Designing a minibinder against an OB-fold protein from Methanotorris

The target is a nucleic acid binding OB-fold protein of the tRNA/helicase type from Methanotorris, possibly one domain of a larger chain.

Target sequence: MYKLKKISEIKDIDEKVAVIGRVKDIGEKIKVEDDSGEILVSLRKNSNDVQLNINSKVLVFGTTKLTPKGIIILGNVVVVDDADEELLMEFEDIIQKLNKKNKIN

The site spans a face of the target's strands, the neighboring loops and a helix near its C-terminus. The binder, 73 residues long, meets it with its second and third helices.

Starting binder: SEERRRALERLKAEVATLAAGIQTREELLAKYEEFARIIEREERRGILTEEDIERGVSVFFKGAVAFAVRAKQ

The predicted pose of the binder on its target:
């Protein structure tokens, strides 16, 4: 299942991750930043339906991949601009608690 | 393939129904656990591609965000 991480905590390849951040730049890949760093996100082909703007707050989820320019996320994005920030933080917390339960061994 | 397309549409519909039932924080937790089981099931079946499964995941996350928006209002 996807592990919620700060961008600076993304170290592994082929790992399922989620990040919450802002869109900093939009090109062939999108650049997403949080308070710990920035990362390039390659959207899957069928994700073209999502409208993104610079500074949109987003939830990115996908699989980490290695490229010549470093680790990227290959995946998808959900815009979260209008969401209750407290509930969004609770959603993060719920995911992290479930990840801890699954890693007992 | 037609089997893969049908499986994808069923996944999207099943996950959308699941997410639509979220009305409290406790339900979000329970629905997330059920969602995780659905995704594991589809990974074991091997009919859907990784991209297909991510589209189903996107449906759940969009539903969870919609709950958070409703809670703000």
């Amino acid at each position: 299942m996807y592990k919620l991480k700060k961008i600076s905590e993304i170290k592994d390849i082929d790992e399922k991750v989620a990040v919450i951040g802002r869109v900093k730049d939009i090109g062939e890949k999108i650049k997403v930043e949080d308070d710990s760093g920035e990362i390039l996100v390659s959207l899957r082909k069928n994700s073209n339906d999502v409208q993104l703007n610079i500074n949109s707050k987003v939830l990115v989820f996908g699989t980490t991949k290695l490229t010549p320019k470093g680790i990227i996320i290959l995946g998808n994005v959900v815009v979260v601009d209008d969401a209750d920030e407290e509930l969004l933080m609770e959603f993060e917390d719920i995911i992290q608690k479930l990840n801890k339960k699954n890693k007992i061994n | 393939s037609e089997e893969r397309r049908r499986a994808l549409e069923r996944l999207k519909a099943e996950v959308a129904t699941l997410a639509a039932g979220i009305q409290t924080r406790e339900e979000l937790l329970a629905k997330y656990e059920e969602f995780a089981r659905i995704i594991e099931r589809e990974e074991r079946r091997g009919i859907l591609t990784e991209e297909d499964i991510e589209r189903g995941v996107s449906v759940f996350f969009k539903g969870a965000v919609a709950f958070a928006v409703r809670a703000k209002q």

All structures and outcomes here are computed, and none has been measured. Each step makes one substitution in the binder and compares the result with the incumbent, the best design so far.

1. Q: What does V69A, which trims a side chain on helix 3, do? A: It leaves predicted binding about the same. The valine rests against the target's loop residues D82 and A83, whereas alanine only grazes that loop. Binder A68 picks up contact with target A83, which may offset the loss. The starting design remains the incumbent.

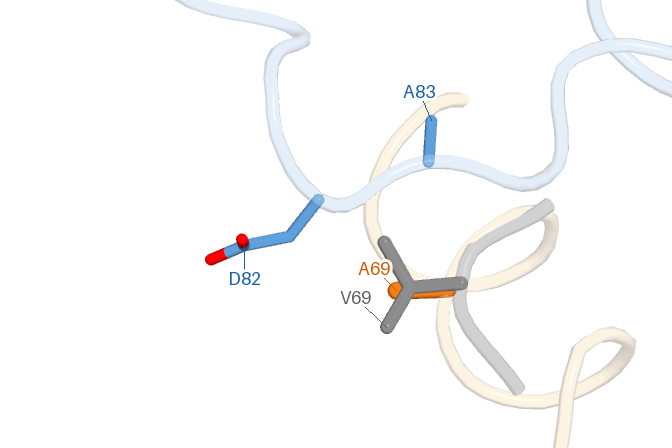
V69A beside target D82 and A83, with the old side chain gray, the new one orange and the target's residues blue. The close-ups each come from a single predicted structure, whose polar contacts are dashed; a bond that most other predictions lack is treated as absent in the text.

2. Q: How does L29R fare on helix 2? A: It comes out ahead in the prediction. Leucine lies against target I94 and L98. Arginine gives up L98 but keeps I94 and forms a salt bridge with target D93, while binder Y32 gains contact with target F91 and I94. A long aliphatic stem with a charged tip plausibly suits this border between nonpolar and acidic surface, despite the like charge of target K97 nearby. L29R is carried forward.

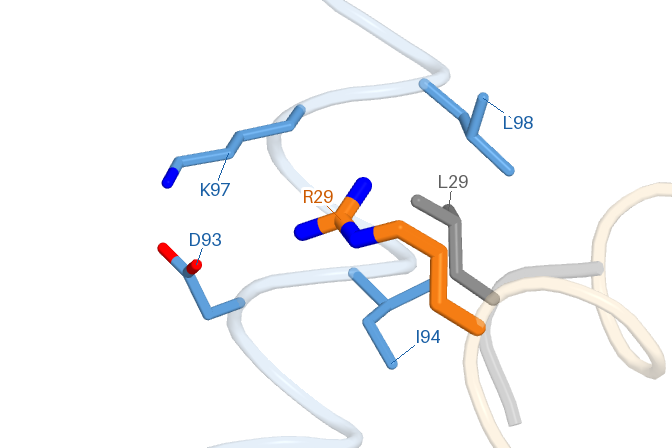
L29R with target D93, I94, K97 and L98.

3. Q: What follows from R25N, one turn earlier on that helix? A: The substitution is predicted to diminish binding. Arginine touches target L87 and pairs with the charge of target E90. The shorter, neutral asparagine still contacts E90, now with a hydrogen bond, but loses both the salt bridge and L87. This step alone cannot tell us which loss matters, and R25 stays.

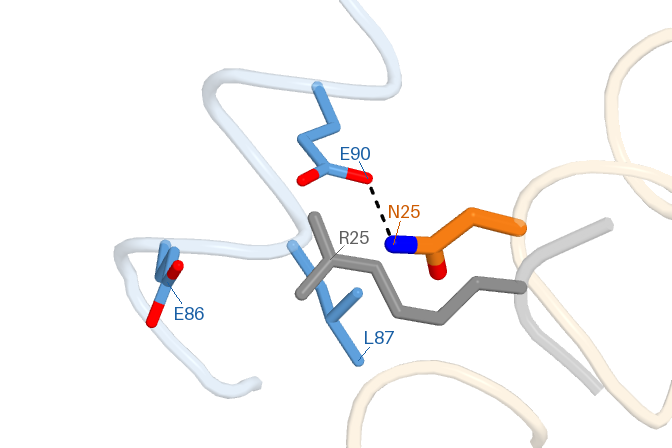
R25N with target E86, L87 and E90.

4. Q: What happens when L28I exchanges a helix 2 leucine for its isomer? A: The variant falls behind in the prediction. Both side chains sit against target F91 and I94, so the contacts do not explain the difference. Isoleucine branches closer to the backbone and is generally less favorable in a helix, which may contribute. The incumbent keeps L28.

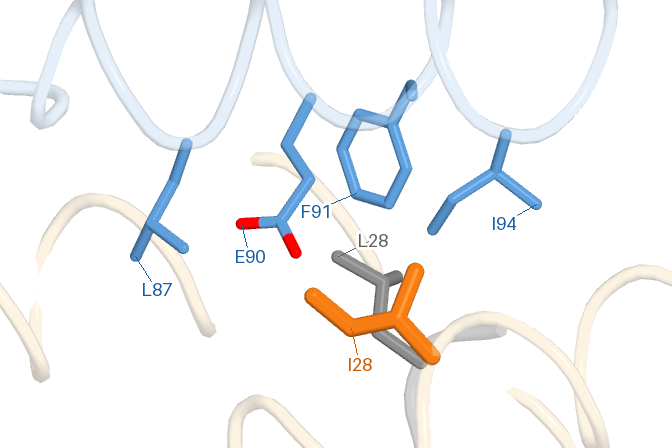
L28I with target L87, E90, F91 and I94.

5. Q: What is the effect of A68D, late in helix 3? A: Predicted binding diminishes. Alanine nestles against target A83 and L87, and its backbone hydrogen-bonds to that of target D84. Aspartate also bonds to the D84 backbone and touches L87, but it loses A83 and brings a negative charge close to D84's own. Helix 2 shifts its contacts too: binder R25 trades target E90 for D84, and binder L28 leaves target F91. Charge repulsion is a likely contributor, and A68 stays.

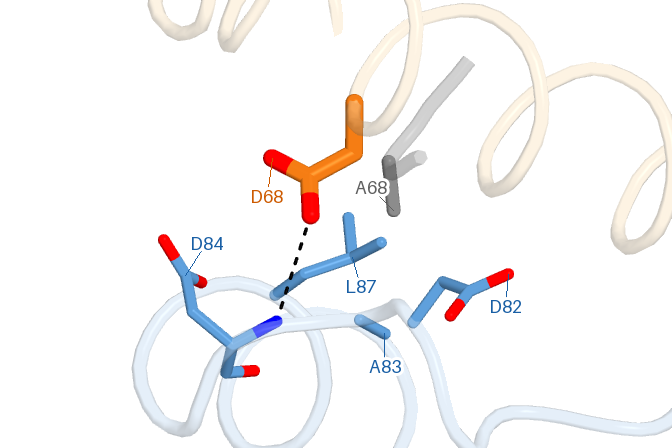
A68D with target D82, A83, D84 and L87.

6. Q: What does E54Q, an amide in place of an acid on helix 3, do? A: It comes out behind in the prediction. Glutamate lies against target R44 and forms a salt bridge with it. Glutamine, almost the same shape, hydrogen-bonds to target R44 and T63 instead. The inference is that neutral hydrogen bonds do not make up for the charge pair. E54 is retained.

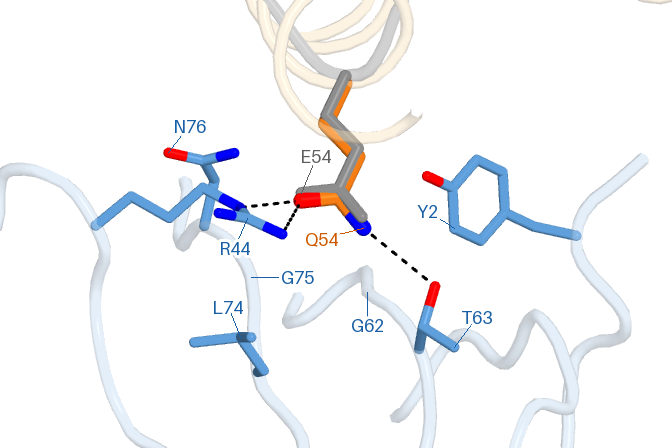
E54Q with target Y2, R44, T63 and N76 among the surrounding residues.

7. Q: How does the design respond to V65W on helix 3? A: It drops far behind in the prediction. Valine fits against the target's V78 and V80. With tryptophan, the computation cannot place the binder reliably, so there are no new contacts to interpret. The large indole ring probably lacks room in a spot that accommodates valine. The incumbent is unchanged.

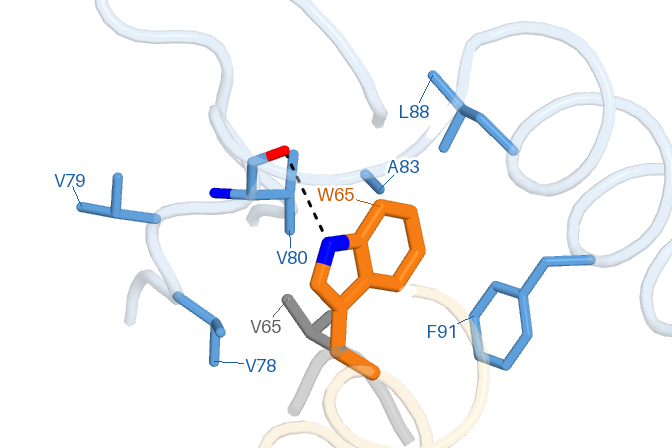
V65W with target V78, V80 and their neighbors.

8. Q: And V57Y, two turns earlier on the same helix? A: This substitution is predicted to boost binding. Valine touches target Y2 and F61, and tyrosine keeps both while extending to target M1. Binder E54 also gains a hydrogen bond to target Y2 and contact with target F61, though helix 2 gives up some contact with target M1 and L98. There seems to be room here for a ring beside the target's aromatic residues. V57Y joins the incumbent.

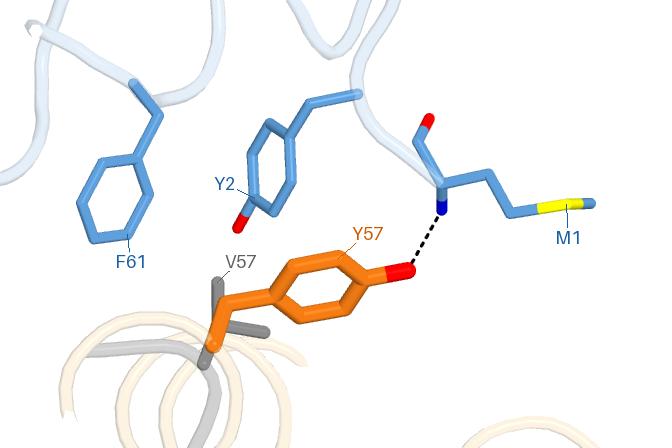
V57Y with target M1, Y2 and F61.

9. Q: What comes of S58L, at the next position? A: The prediction puts it ahead. Serine touches only target F61, whereas leucine rests on that ring and reaches target N76 as well. A larger nonpolar side chain presumably covers the aromatic surface better, and leucine is also more at home in a helix than serine. S58L is carried forward.

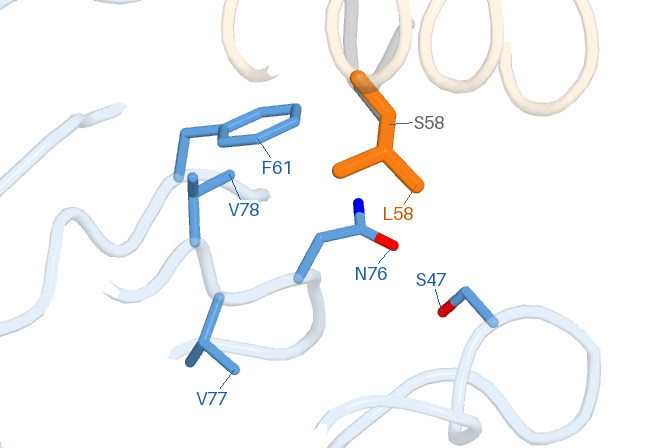
S58L with target F61, N76 and nearby residues.

10. Q: What does E54Q do now that Y57 and L58 are in place? A: It is again predicted to diminish binding. In this incumbent, glutamate hydrogen-bonds to target Y2 and N76, touches target F61 and forms the salt bridge with target R44. Glutamine preserves those hydrogen bonds and adds one to R44, but loses the charge pair and the F61 contact. The salt bridge disappears in both tests, which points to the negative charge as the valuable feature. E54 stays.

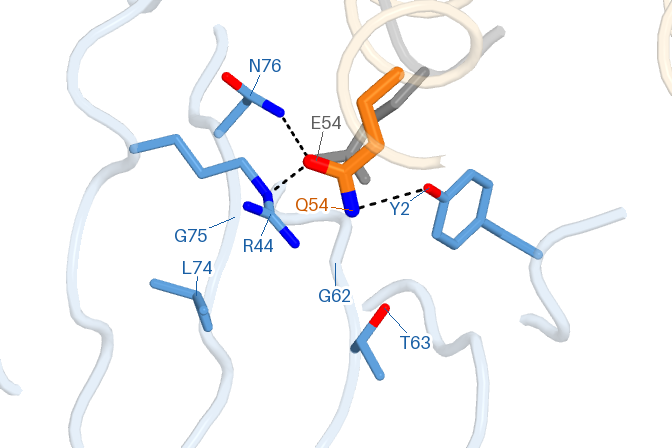
E54Q in the updated binder, with target Y2, R44, N76 and surrounding residues.

11. Q: How does A68M compare with the incumbent? A: It comes out ahead in the prediction. Methionine keeps alanine's contacts with target A83 and L87, along with the backbone hydrogen bond to target D84, and reaches onward to target L88 and F91. Binder A64 loses contact with target F91, and binder F61 with target I95. The flexible, nonpolar side chain appears to fill hydrophobic space that alanine leaves open. A68M enters the incumbent.

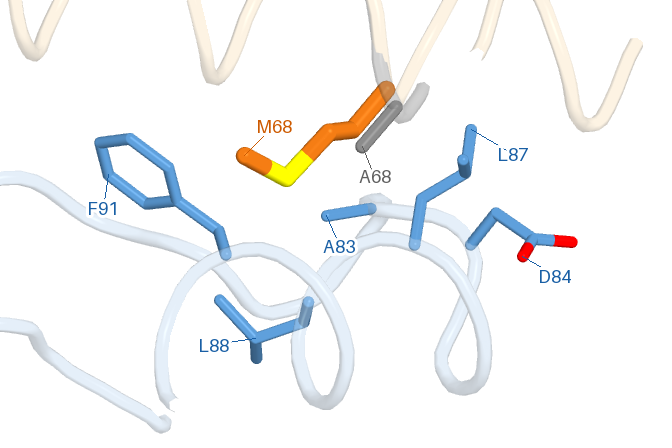
A68M with target A83, D84, L87, L88 and F91.

12. Q: What if that methionine becomes valine, M68V? A: Predicted binding diminishes sharply. Valine retains target A83, L87 and L88 and the backbone bond to D84, but falls short of target F91. Binder F60 loses F91 too, although binder A64 regains it. Taken with the alanine and aspartate results, this suggests that position 68 needs length as well as nonpolar character. M68 is kept.

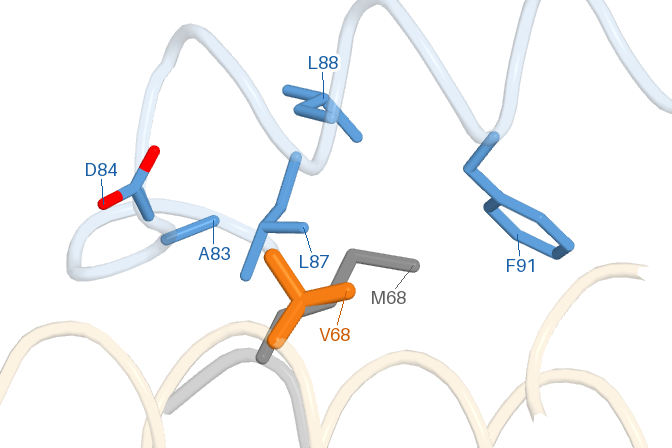
M68V with target A83, D84, L87, L88 and F91.

13. Q: What is the result of F60R, in the middle of helix 3? A: The variant lands far behind in the prediction. The binder's phenylalanine lies against target F91, while arginine finds no lasting contact with the target. A new salt bridge between binder R25 and target E86 does not rescue the design. A charged group probably suits this nonpolar spot poorly, and the ring may also support the binder's own fold. F60 remains.

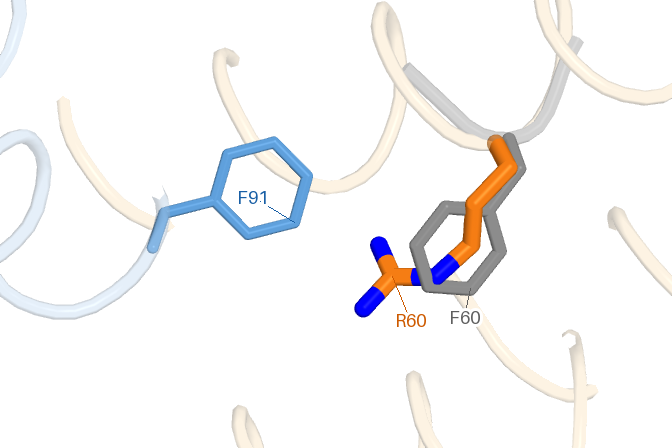
F60R with target F91.

14. Q: How does R55K, one basic residue for another on helix 3, turn out? A: Predicted binding is essentially unchanged. Arginine only brushes target N46, and lysine has no persistent partner on the target, so the position seems peripheral. The salt bridge from binder R29 to target D93 also disappears without evident cost, a caution against crediting step 2 to that pair alone. The incumbent keeps R55.

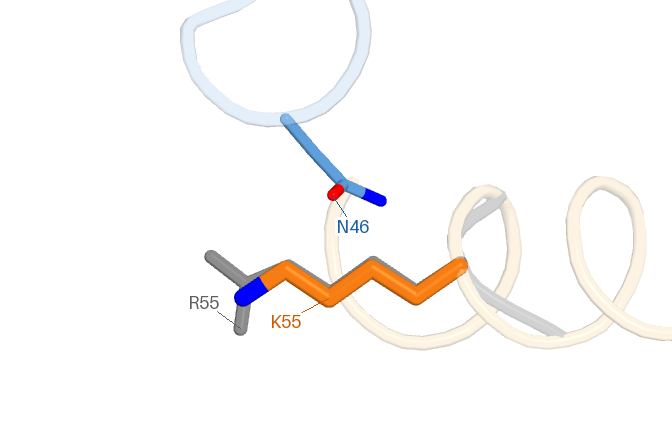
R55K with target N46.

15. Q: What does reversing a charge with R25E do? A: It comes out about level in the prediction. Glutamate replaces the salt bridge to target E90 with a close approach of like charges, yet it still lies against target L87 and E90, as arginine does. The asparagine of step 3 loses L87, so reach may matter more than charge here, although the two tests use different incumbents. R25 stays.

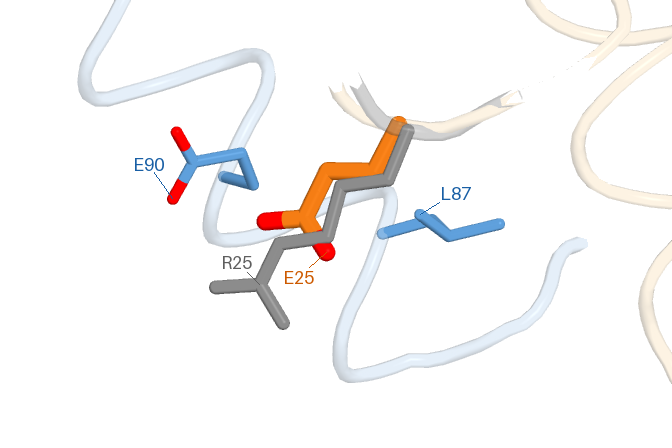
R25E with target L87 and E90.

16. Q: What happens with F61L on the binder's helix 3? A: The prediction shows no real change. The binder's phenylalanine contacts target L59, F61 and F91, and leucine keeps them all and adds target V78. Elsewhere, binder E54 loses its hydrogen bonds to target Y2 and N76, while binder F35 and I39 gain contact with target M1. Nonpolar bulk seems sufficient here, with or without a ring. The substitution is not adopted.

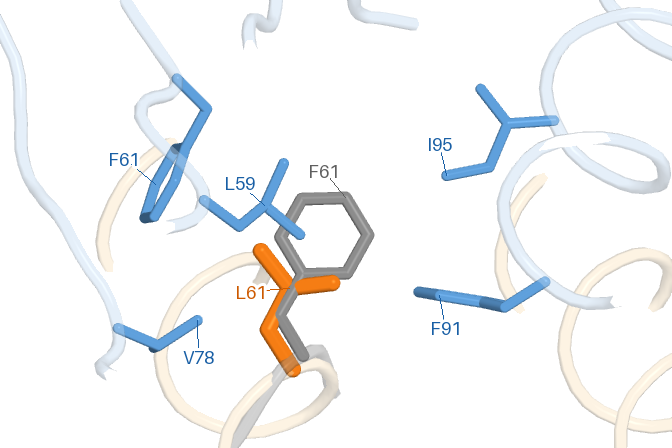
Binder F61L with target L59, F61, V78, F91 and I95.

17. Q: How does E50Y, early in helix 3, perform? A: It neither boosts nor diminishes predicted binding appreciably. Glutamate forms a salt bridge with target K16, and tyrosine lies against the same lysine instead. Either the packing compensates or this charge pair contributes little. The incumbent keeps E50.

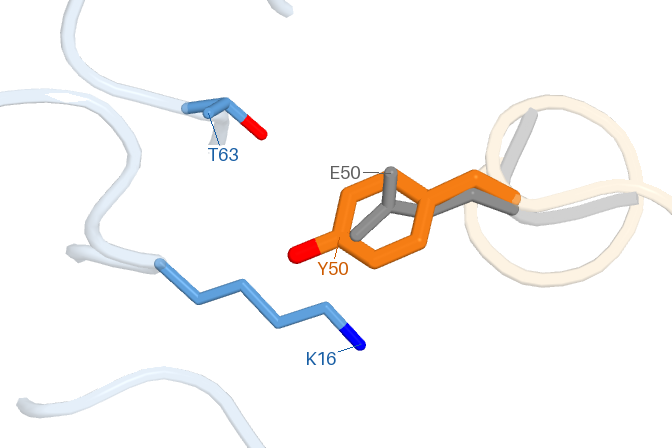
E50Y with target K16 and T63.

The best design overall carries L29R, V57Y, S58L and A68M. It comes out far ahead of the start in the prediction, and its interface is modelled with confidence.

Final binder: SEERRRALERLKAEVATLAAGIQTREELRAKYEEFARIIEREERRGILTEEDIERGYLVFFKGAVAFMVRAKQ

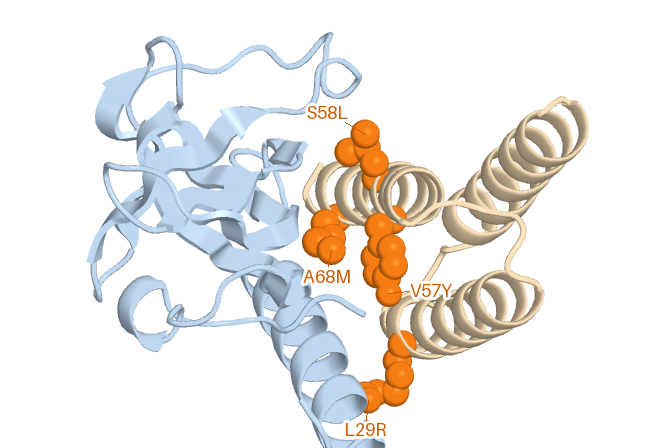
The whole final complex, with the target pale blue, the binder pale orange and the side chains that differ from the start as orange spheres.

What does this target want from a binder? The predictions favor nonpolar coverage of the target helix around F91. Binder L28, Y32, F60, F61 and M68 all meet that residue, although Y32 itself is untested. The preferred side chains are leucine at 28, phenylalanine at 60 and a long, flexible methionine at 68, while phenylalanine and leucine serve about equally at 61.

Around the target's Y2 and F61, the predictions favor tyrosine at binder position 57 and leucine at 58, with glutamate at 54 to pair with target R44. A compact valine suits position 65, against target V78 and V80. On helix 2, arginine is favored over leucine at 29, near target D93 and I94, and position 25 appears to need enough length to reach target L87. Positions 50, 55 and 69 tolerate the substitutions tried.

The predictions weigh most heavily against tryptophan at 65, arginine at 60 and valine in place of methionine at 68. They also disfavor an acid at 68 beside target D84, glutamine at 54, asparagine at 25 and isoleucine at 28.